# Minibinder changes at the surface of ribosomal protein uL13

The target is large ribosomal subunit protein uL13 from the Parcubacteria group.

Target sequence: MTMARIIHTIDAADKIAGRLASQIAVLLQGKHKPSYQPNIDGGDAVHIENAGKMRFSGKKLEKKVYHRFTGYPGGIRTTRLSELFENRPEHVLRMMVQNMLPKNKLRNGMLKRLSFVKDKK

Starting binder sequence: PEEDERMLRILKRMAREIIANPGDEEKIGVFILLADEFLDEVESPELRRQMREAYRAVMEAIQ

Structure prediction before any mutation:
Amino acid sequence: MTMARIIHTIDAADKIAGRLASQIAVLLQGKHKPSYQPNIDGGDAVHIENAGKMRFSGKKLEKKVYHRFTGYPGGIRTTRLSELFENRPEHVLRMMVQNMLPKNKLRNGMLKRLSFVKDKK
Amino acid sequence: PEEDERMLRILKRMAREIIANPGDEEKIGVFILLADEFLDEVESPELRRQMREAYRAVMEAIQ
């Protein structure tokens, strides 16, 4: 039996990645609904448009270079993600959302409802 | 406001998860990127202080 799920189509253009990921996590979990229960997957579906036009804060790129040169352990990890963001921004957004969702058996089902509209043009 | 408080709550949970599993490289990288974004934008001194506290705890855990 399928609960009635709403499909939210969100244009990612010019949106800040972290704030967008947080919004997606709320929608996938159903935390915006008064009927929310943490053990029941009653969340919605989310379709993301224009993931390639998403933004990070400008200072993050500068911090990325600084962290790498100082040998800071977090710098290597954030450098790898920043490179992936340039090449596969939808993957990074999915990673952010995945890590914002609670670790439980429902997480994979929630993530399956996150999809990206491919730009054919 | 409320969006900043929600983001901080998420980031503090991620910090606890990292402390419990310091080998989760993906979560650590995501945490640092999101925490840096939060610190760049937050105006509340209290929320900034709490974010820095969680950030420090994560850095100590992954050394």

All structures and effects on binding are computational judgments drawn from predicted interfaces, and none is measured.

## Helix 2 and its surroundings

The first mutant makes the changes E25->Q and E37->K in the starting binder, the initial reference. E25 grazes target R77, while E37 rests on target I16 and hydrogen-bonds to the backbone of target G18. The predicted outcome is a large loss of binding. The binder shifts, with Q25 brushing target L81 and K37 lying against target F56. Lysine cannot replace a carboxylate as a hydrogen-bond acceptor, a plausible cause, though the two changes are not separated.

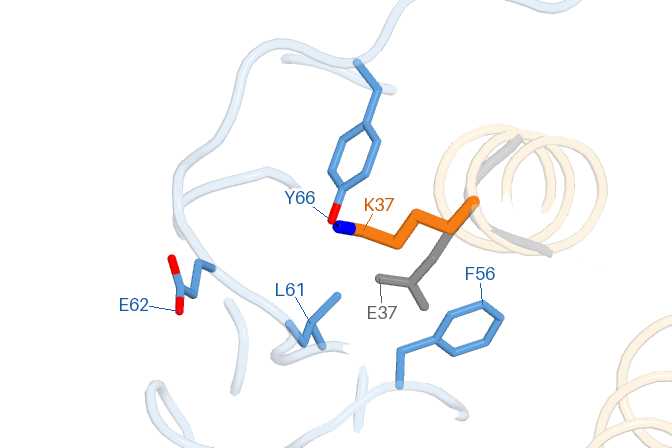
E37->K near target F56, L61, E62 and Y66 (blue), with the old side chain gray, the new one orange and the old binder overlaid on the new pose. Only one of the repeated predictions is pictured each time, with dashes for its possible hydrogen bonds; the discussion ignores those that don't recur across predictions.

The next mutant combines V30->L and D40->W. V30 sits against target M95 and M96, and D40 hydrogen-bonds to target S57 and touches target K59. Given these changes, the model would expect diminished binding. L30 meets target L81, M95 and N99 but leaves M96, while W40 spreads over target S57, G58 and K60, bonding to the S57 backbone. Either larger side chain may fit less well despite its reach.

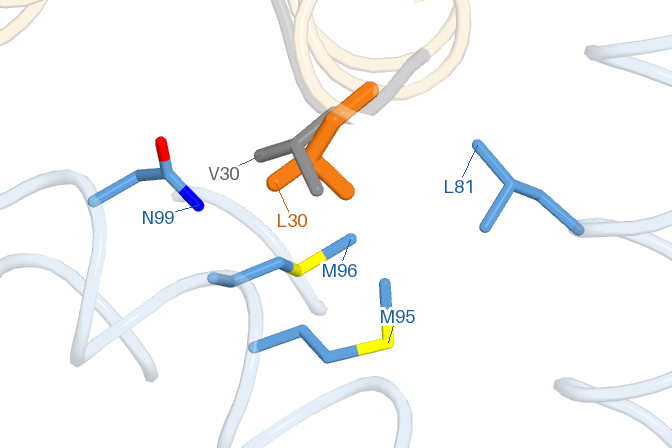
V30->L among target L81, M95, M96 and N99.

E37->R comes with Y55->L. E37 engages target I16 and G18, whereas Y55, in helix 3, has no lasting target contact. Predicted binding after these changes is far weaker. The binder cannot be placed reliably, so there are no new contacts to read. Both mutants with a positive residue at binder position 37 fare badly, suggesting that the site prefers an acid, although each carries a second change.

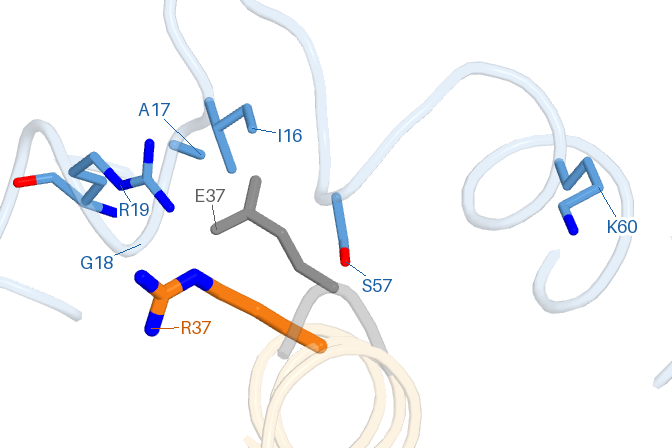
E37->R beside target I16, A17, G18 and R19.

E41->Y and I62->L replace a glutamate salt-bridged to target R19 and a helix 3 isoleucine that skims target R77. The computed outcome is a gain in binding, and this mutant becomes the reference. Y41 lies against target I16 and R19, while L62 has no steady partner. Binder E37 adds contact with target F56 and hydrogen bonds to the backbones of target A17 and S57. The ring's packing and a better-seated E37 may explain the gain, but neither change is tested alone.

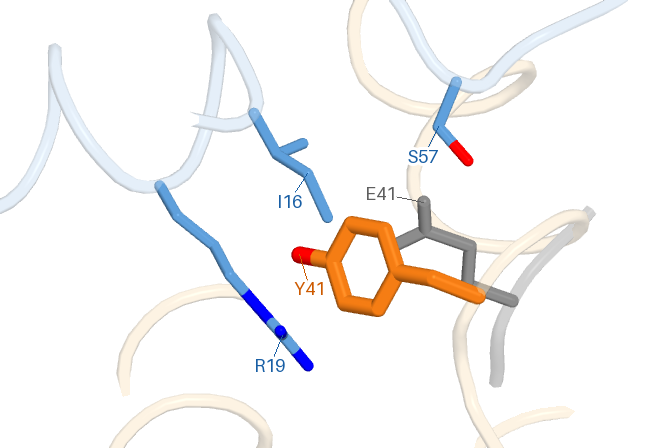
E41->Y with target I16, R19 and S57.

I32->M alters a residue that rests on target V65 and Y66. Given this change, the model would expect essentially unaltered binding, and I32 stays. M32 only brushes target Y66 and T78, so close packing here seems to matter little in this pose.

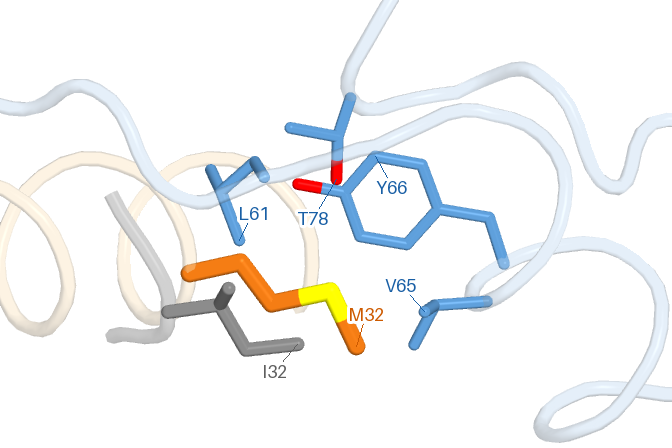
I32->M near target L61, V65, Y66 and T78.

E26->P is paired with I32->Y. E26 touches target F69 and M95 and hydrogen-bonds to target N99, while I32 meets target V65 and Y66. Modelled binding after the pair is weaker. P26 just reaches target M95 and Y32 just reaches target Y66, and binder E37 and D40 lose their hydrogen bonds to target S57. Proline removes a polar side chain and may alter the start of helix 2, though the bulky tyrosine could also contribute.

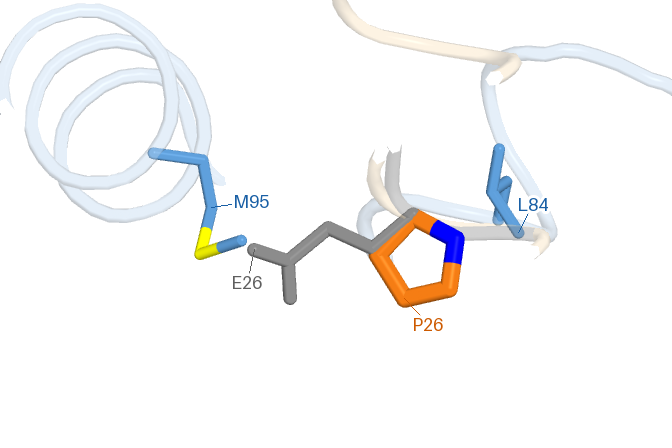
E26->P near target L84 and M95, with the old binder overlaid on the new pose.

L34->K replaces a leucine nestled against target M96 and M100. The predicted outcome is a large loss of binding. No dependable pose emerges. The likely reason is the cost of burying a charge against nonpolar methionines.

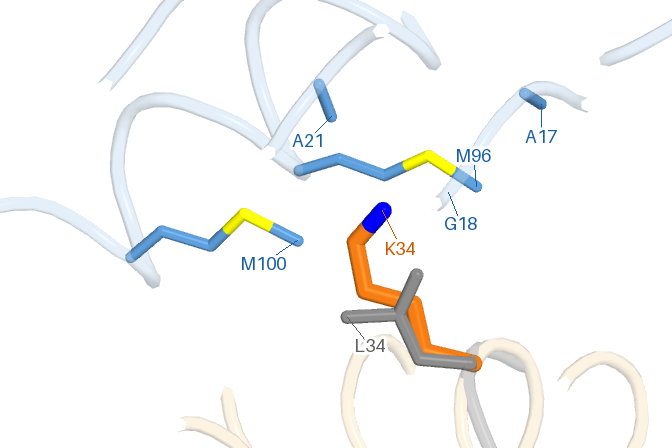
L34->K overlaid on the earlier pose, near target A17, G18, A21, M96 and M100.

## The start of helix 1 and the middle of helix 2

E3->F changes a residue that only grazes target R19 in the reference. Given this change, the model would expect improved binding, and the mutant becomes the reference. F3 lies against target R19 and S22, and the binder shifts. Binder D4 gives up its salt bridge to target R19, while the binder's P22 backbone and E25 gain hydrogen bonds to target R68 and Y66, respectively. The ring probably suits the arginine's long side chain, but some benefit may come from the new seating.

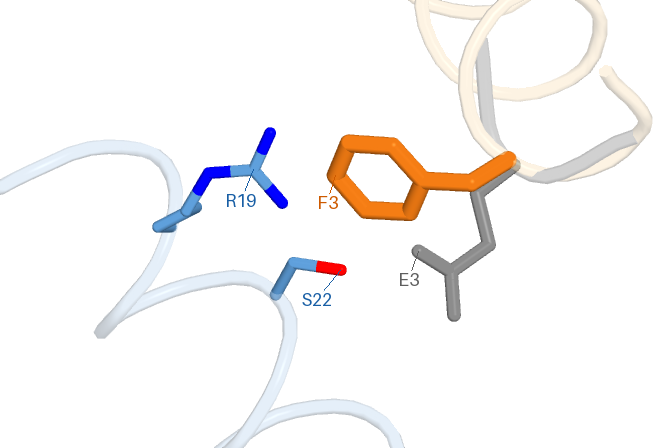
E3->F with target R19 and S22, the old binder overlaid on the new pose.

F3->M and D36->A replace the ring on target R19 and S22 and an aspartate salt-bridged to target K64. Binding after these changes is predicted to be far weaker. M3 finds no stable contact, and A36 touches target L61 and E62. The pose moves, losing the hydrogen bonds from binder P22 and E25 and the salt bridge from binder E26 to target R88. Either original side chain, or both, may help hold the reference orientation.

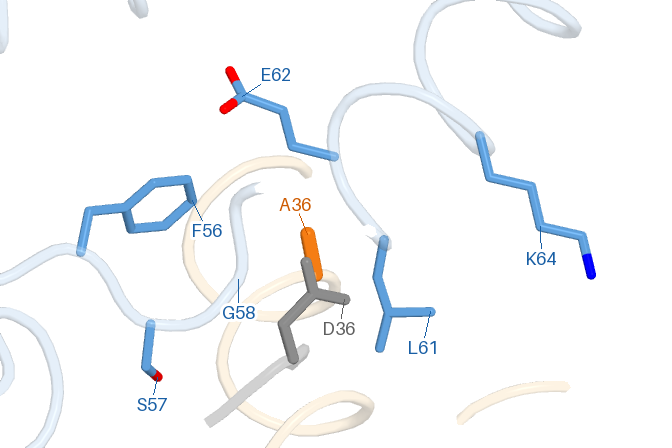
D36->A near target F56, L61, E62 and K64.

L33->Y comes with Q63->A. L33 sits among target F56, K64, L81, F85 and M96, and the terminal Q63 touches target F69. The modelled outcome is a large loss of binding. In a shifted pose, Y33 keeps target F56, L81 and M96 and reaches G58, but leaves K64 and F85. A63 has no steady contact. Tyrosine may be too large and polar for this mostly hydrophobic pocket, although the terminal change may share the cost.

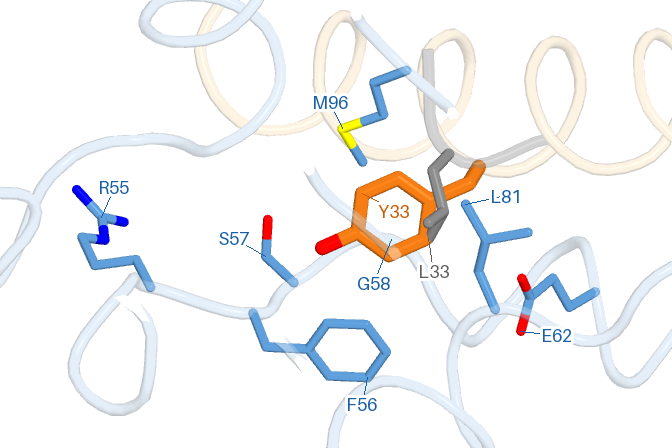
L33->Y among target F56, G58, L81 and M96.

## Along the target from F85 to K103

The next changes are E26->D and L34->I. E26 now touches target F85, hydrogen-bonds to target H91 and forms a salt bridge with target R88, while L34 rests on target M96 and M100. Given the pair, the model would expect much the same binding, and neither change is kept. D26 retains only the hydrogen bond, and I34 keeps both methionines. The salt bridge appears dispensable here, and position 34 seems to accept another aliphatic residue where it rejects lysine.

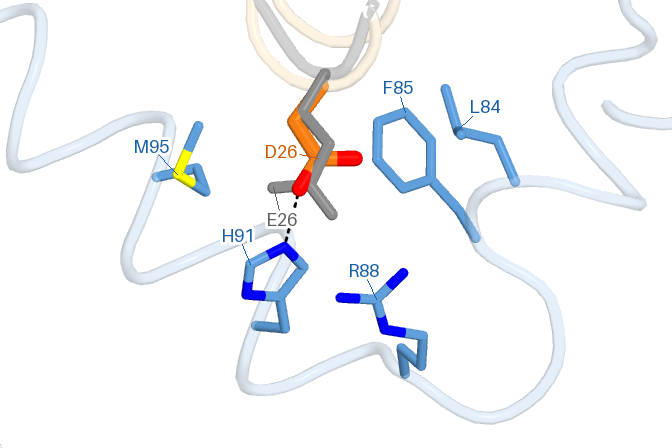
E26->D near target F85, R88, H91 and M95.

E17->Q neutralizes a glutamate salt-bridged to target K103. Expected binding after the change is about the same, so the reference stands. Q17 lightly touches target N99 and K103, and binder K27 gains a hydrogen bond to target N99. The salt bridge may be worth little, or the new bond may offset its loss.

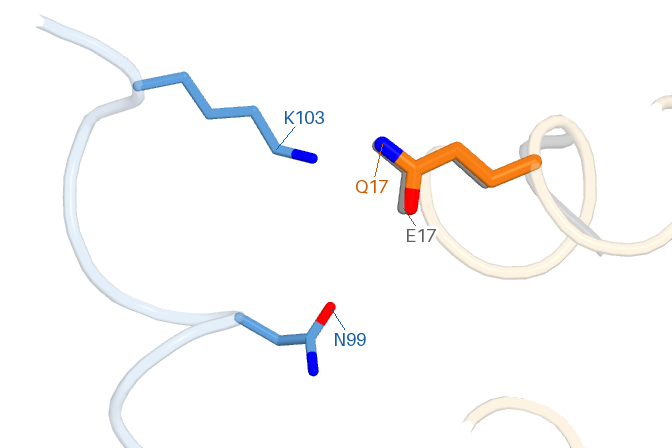
E17->Q beside target N99 and K103.

## Around the rim of the interface

D40->E is combined with L62->V. D40 hydrogen-bonds to target S57. In the current pose, L62 lies against target Y66 and R68 and makes a backbone-to-backbone hydrogen bond with target F69. The predicted outcome is no real change in binding, and the pair is not carried forward. E40 keeps its bond and adds another to the backbone of target G58, while V62 keeps the packing but loses the backbone bond. These differences may be minor or may cancel.

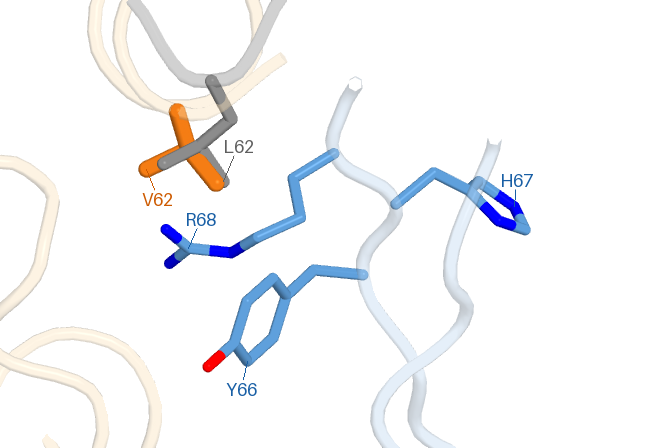
L62->V with target Y66, H67 and R68.

I10->V and S44->D alter a residue resting on target M100 and a loop serine with no regular target partner. Given these changes, the model would expect roughly unaltered binding, and the reference stays. V10 still reaches target M100 and D44 makes no steady contact, which probably explains the tolerance.

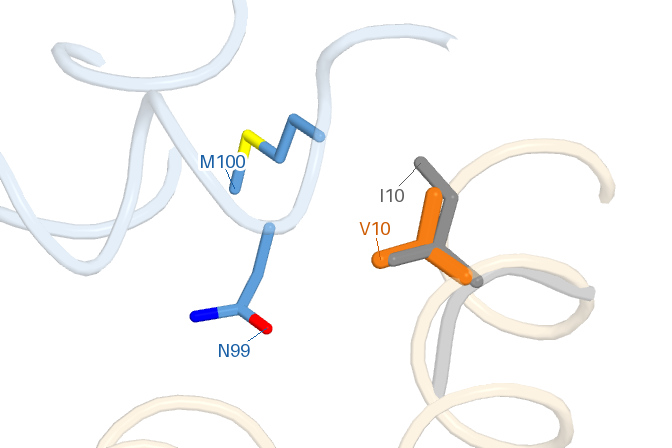
I10->V next to target N99 and M100.

D36->Y is paired with L62->V. D36 forms the salt bridge to target K64, and L62 engages target Y66, R68 and F69. Computed binding after the pair is far weaker. Y36 lies on target L61 and V65, and the binder shifts, disengaging V62 and losing the hydrogen bonds from its P22 and E25. Since L62->V is tolerated alongside D40->E, D36->Y is the likelier cause. Both alanine and tyrosine at position 36 accompany a shift and a large loss, suggesting that the salt bridge steadies the pose.

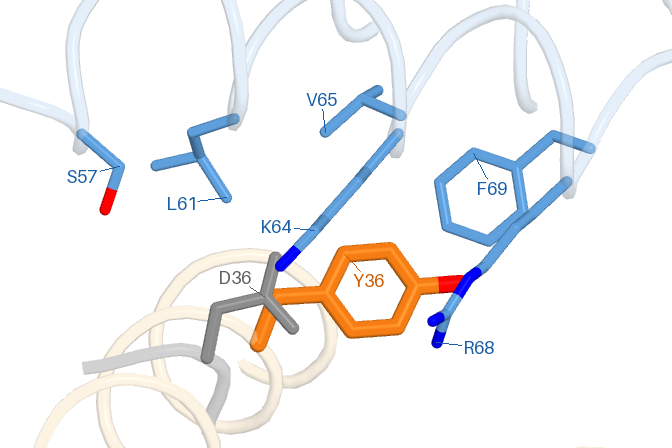
D36->Y near target L61, K64 and V65.

E17->G comes with Y41->E, which restores the starting residue there. E17 pairs with target K103, and Y41 by now only skims target R19. The predicted outcome is a gain in binding, and both changes are kept. G17 has no lasting target contact, while E41 lies along target R19 and forms a salt bridge with it. Position 41's preference may depend on the pose: tyrosine features in the earlier gain, but is barely engaged once F3 is present. Any contribution from glycine is neither isolated nor explained by the contacts.

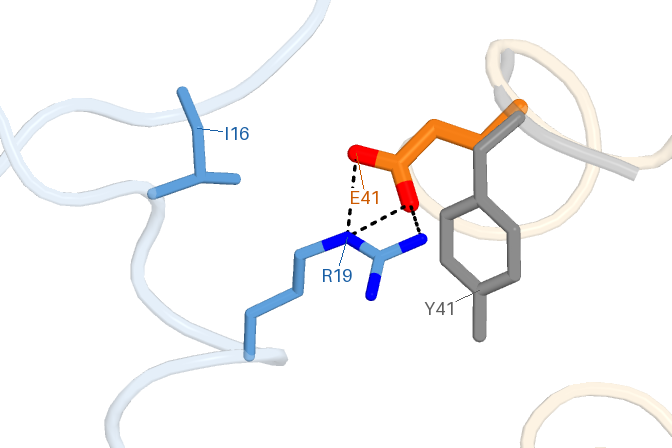
Y41->E with target I16 and R19.

## The whole interface

This last reference is the best design overall, with predicted binding far better than the start and a confidently modelled interface. It carries E3->F, E17->G and I62->L.

Final binder sequence: PEFDERMLRILKRMARGIIANPGDEEKIGVFILLADEFLDEVESPELRRQMREAYRAVMEALQ

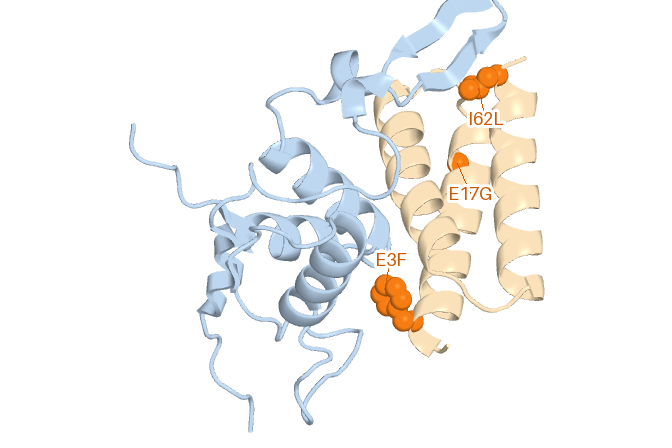
The final complex, with the target pale blue, the binder pale orange and side chains that differ from the start as orange spheres.

The predictions favor a central stripe of moderately sized aliphatic residues: binder V30, L33 and L34 against target F56, L81, F85, M95, M96 and M100, with binder M7 and I10 also covering M100. Beside it they favor acids, with binder D36 at target K64, E37 at the backbone of target G18 and R19, and, in the final pose, E41 at target R19. Phenylalanine at binder position 3, against target R19 and S22, is the only gain traced to a single change. At the rim, binder I28, I32, M59 and L62 gather around target Y66.

Conservative changes at binder positions 10, 17, 26, 32, 34, 40 and 62 leave predicted binding about level in the settings described. The predictions argue against lysine at 34 and, less certainly because the changes come in pairs, against a positive charge at 37, removing the acid at 36, tyrosine at 33, proline at 26, and leucine at 30 with tryptophan at 40.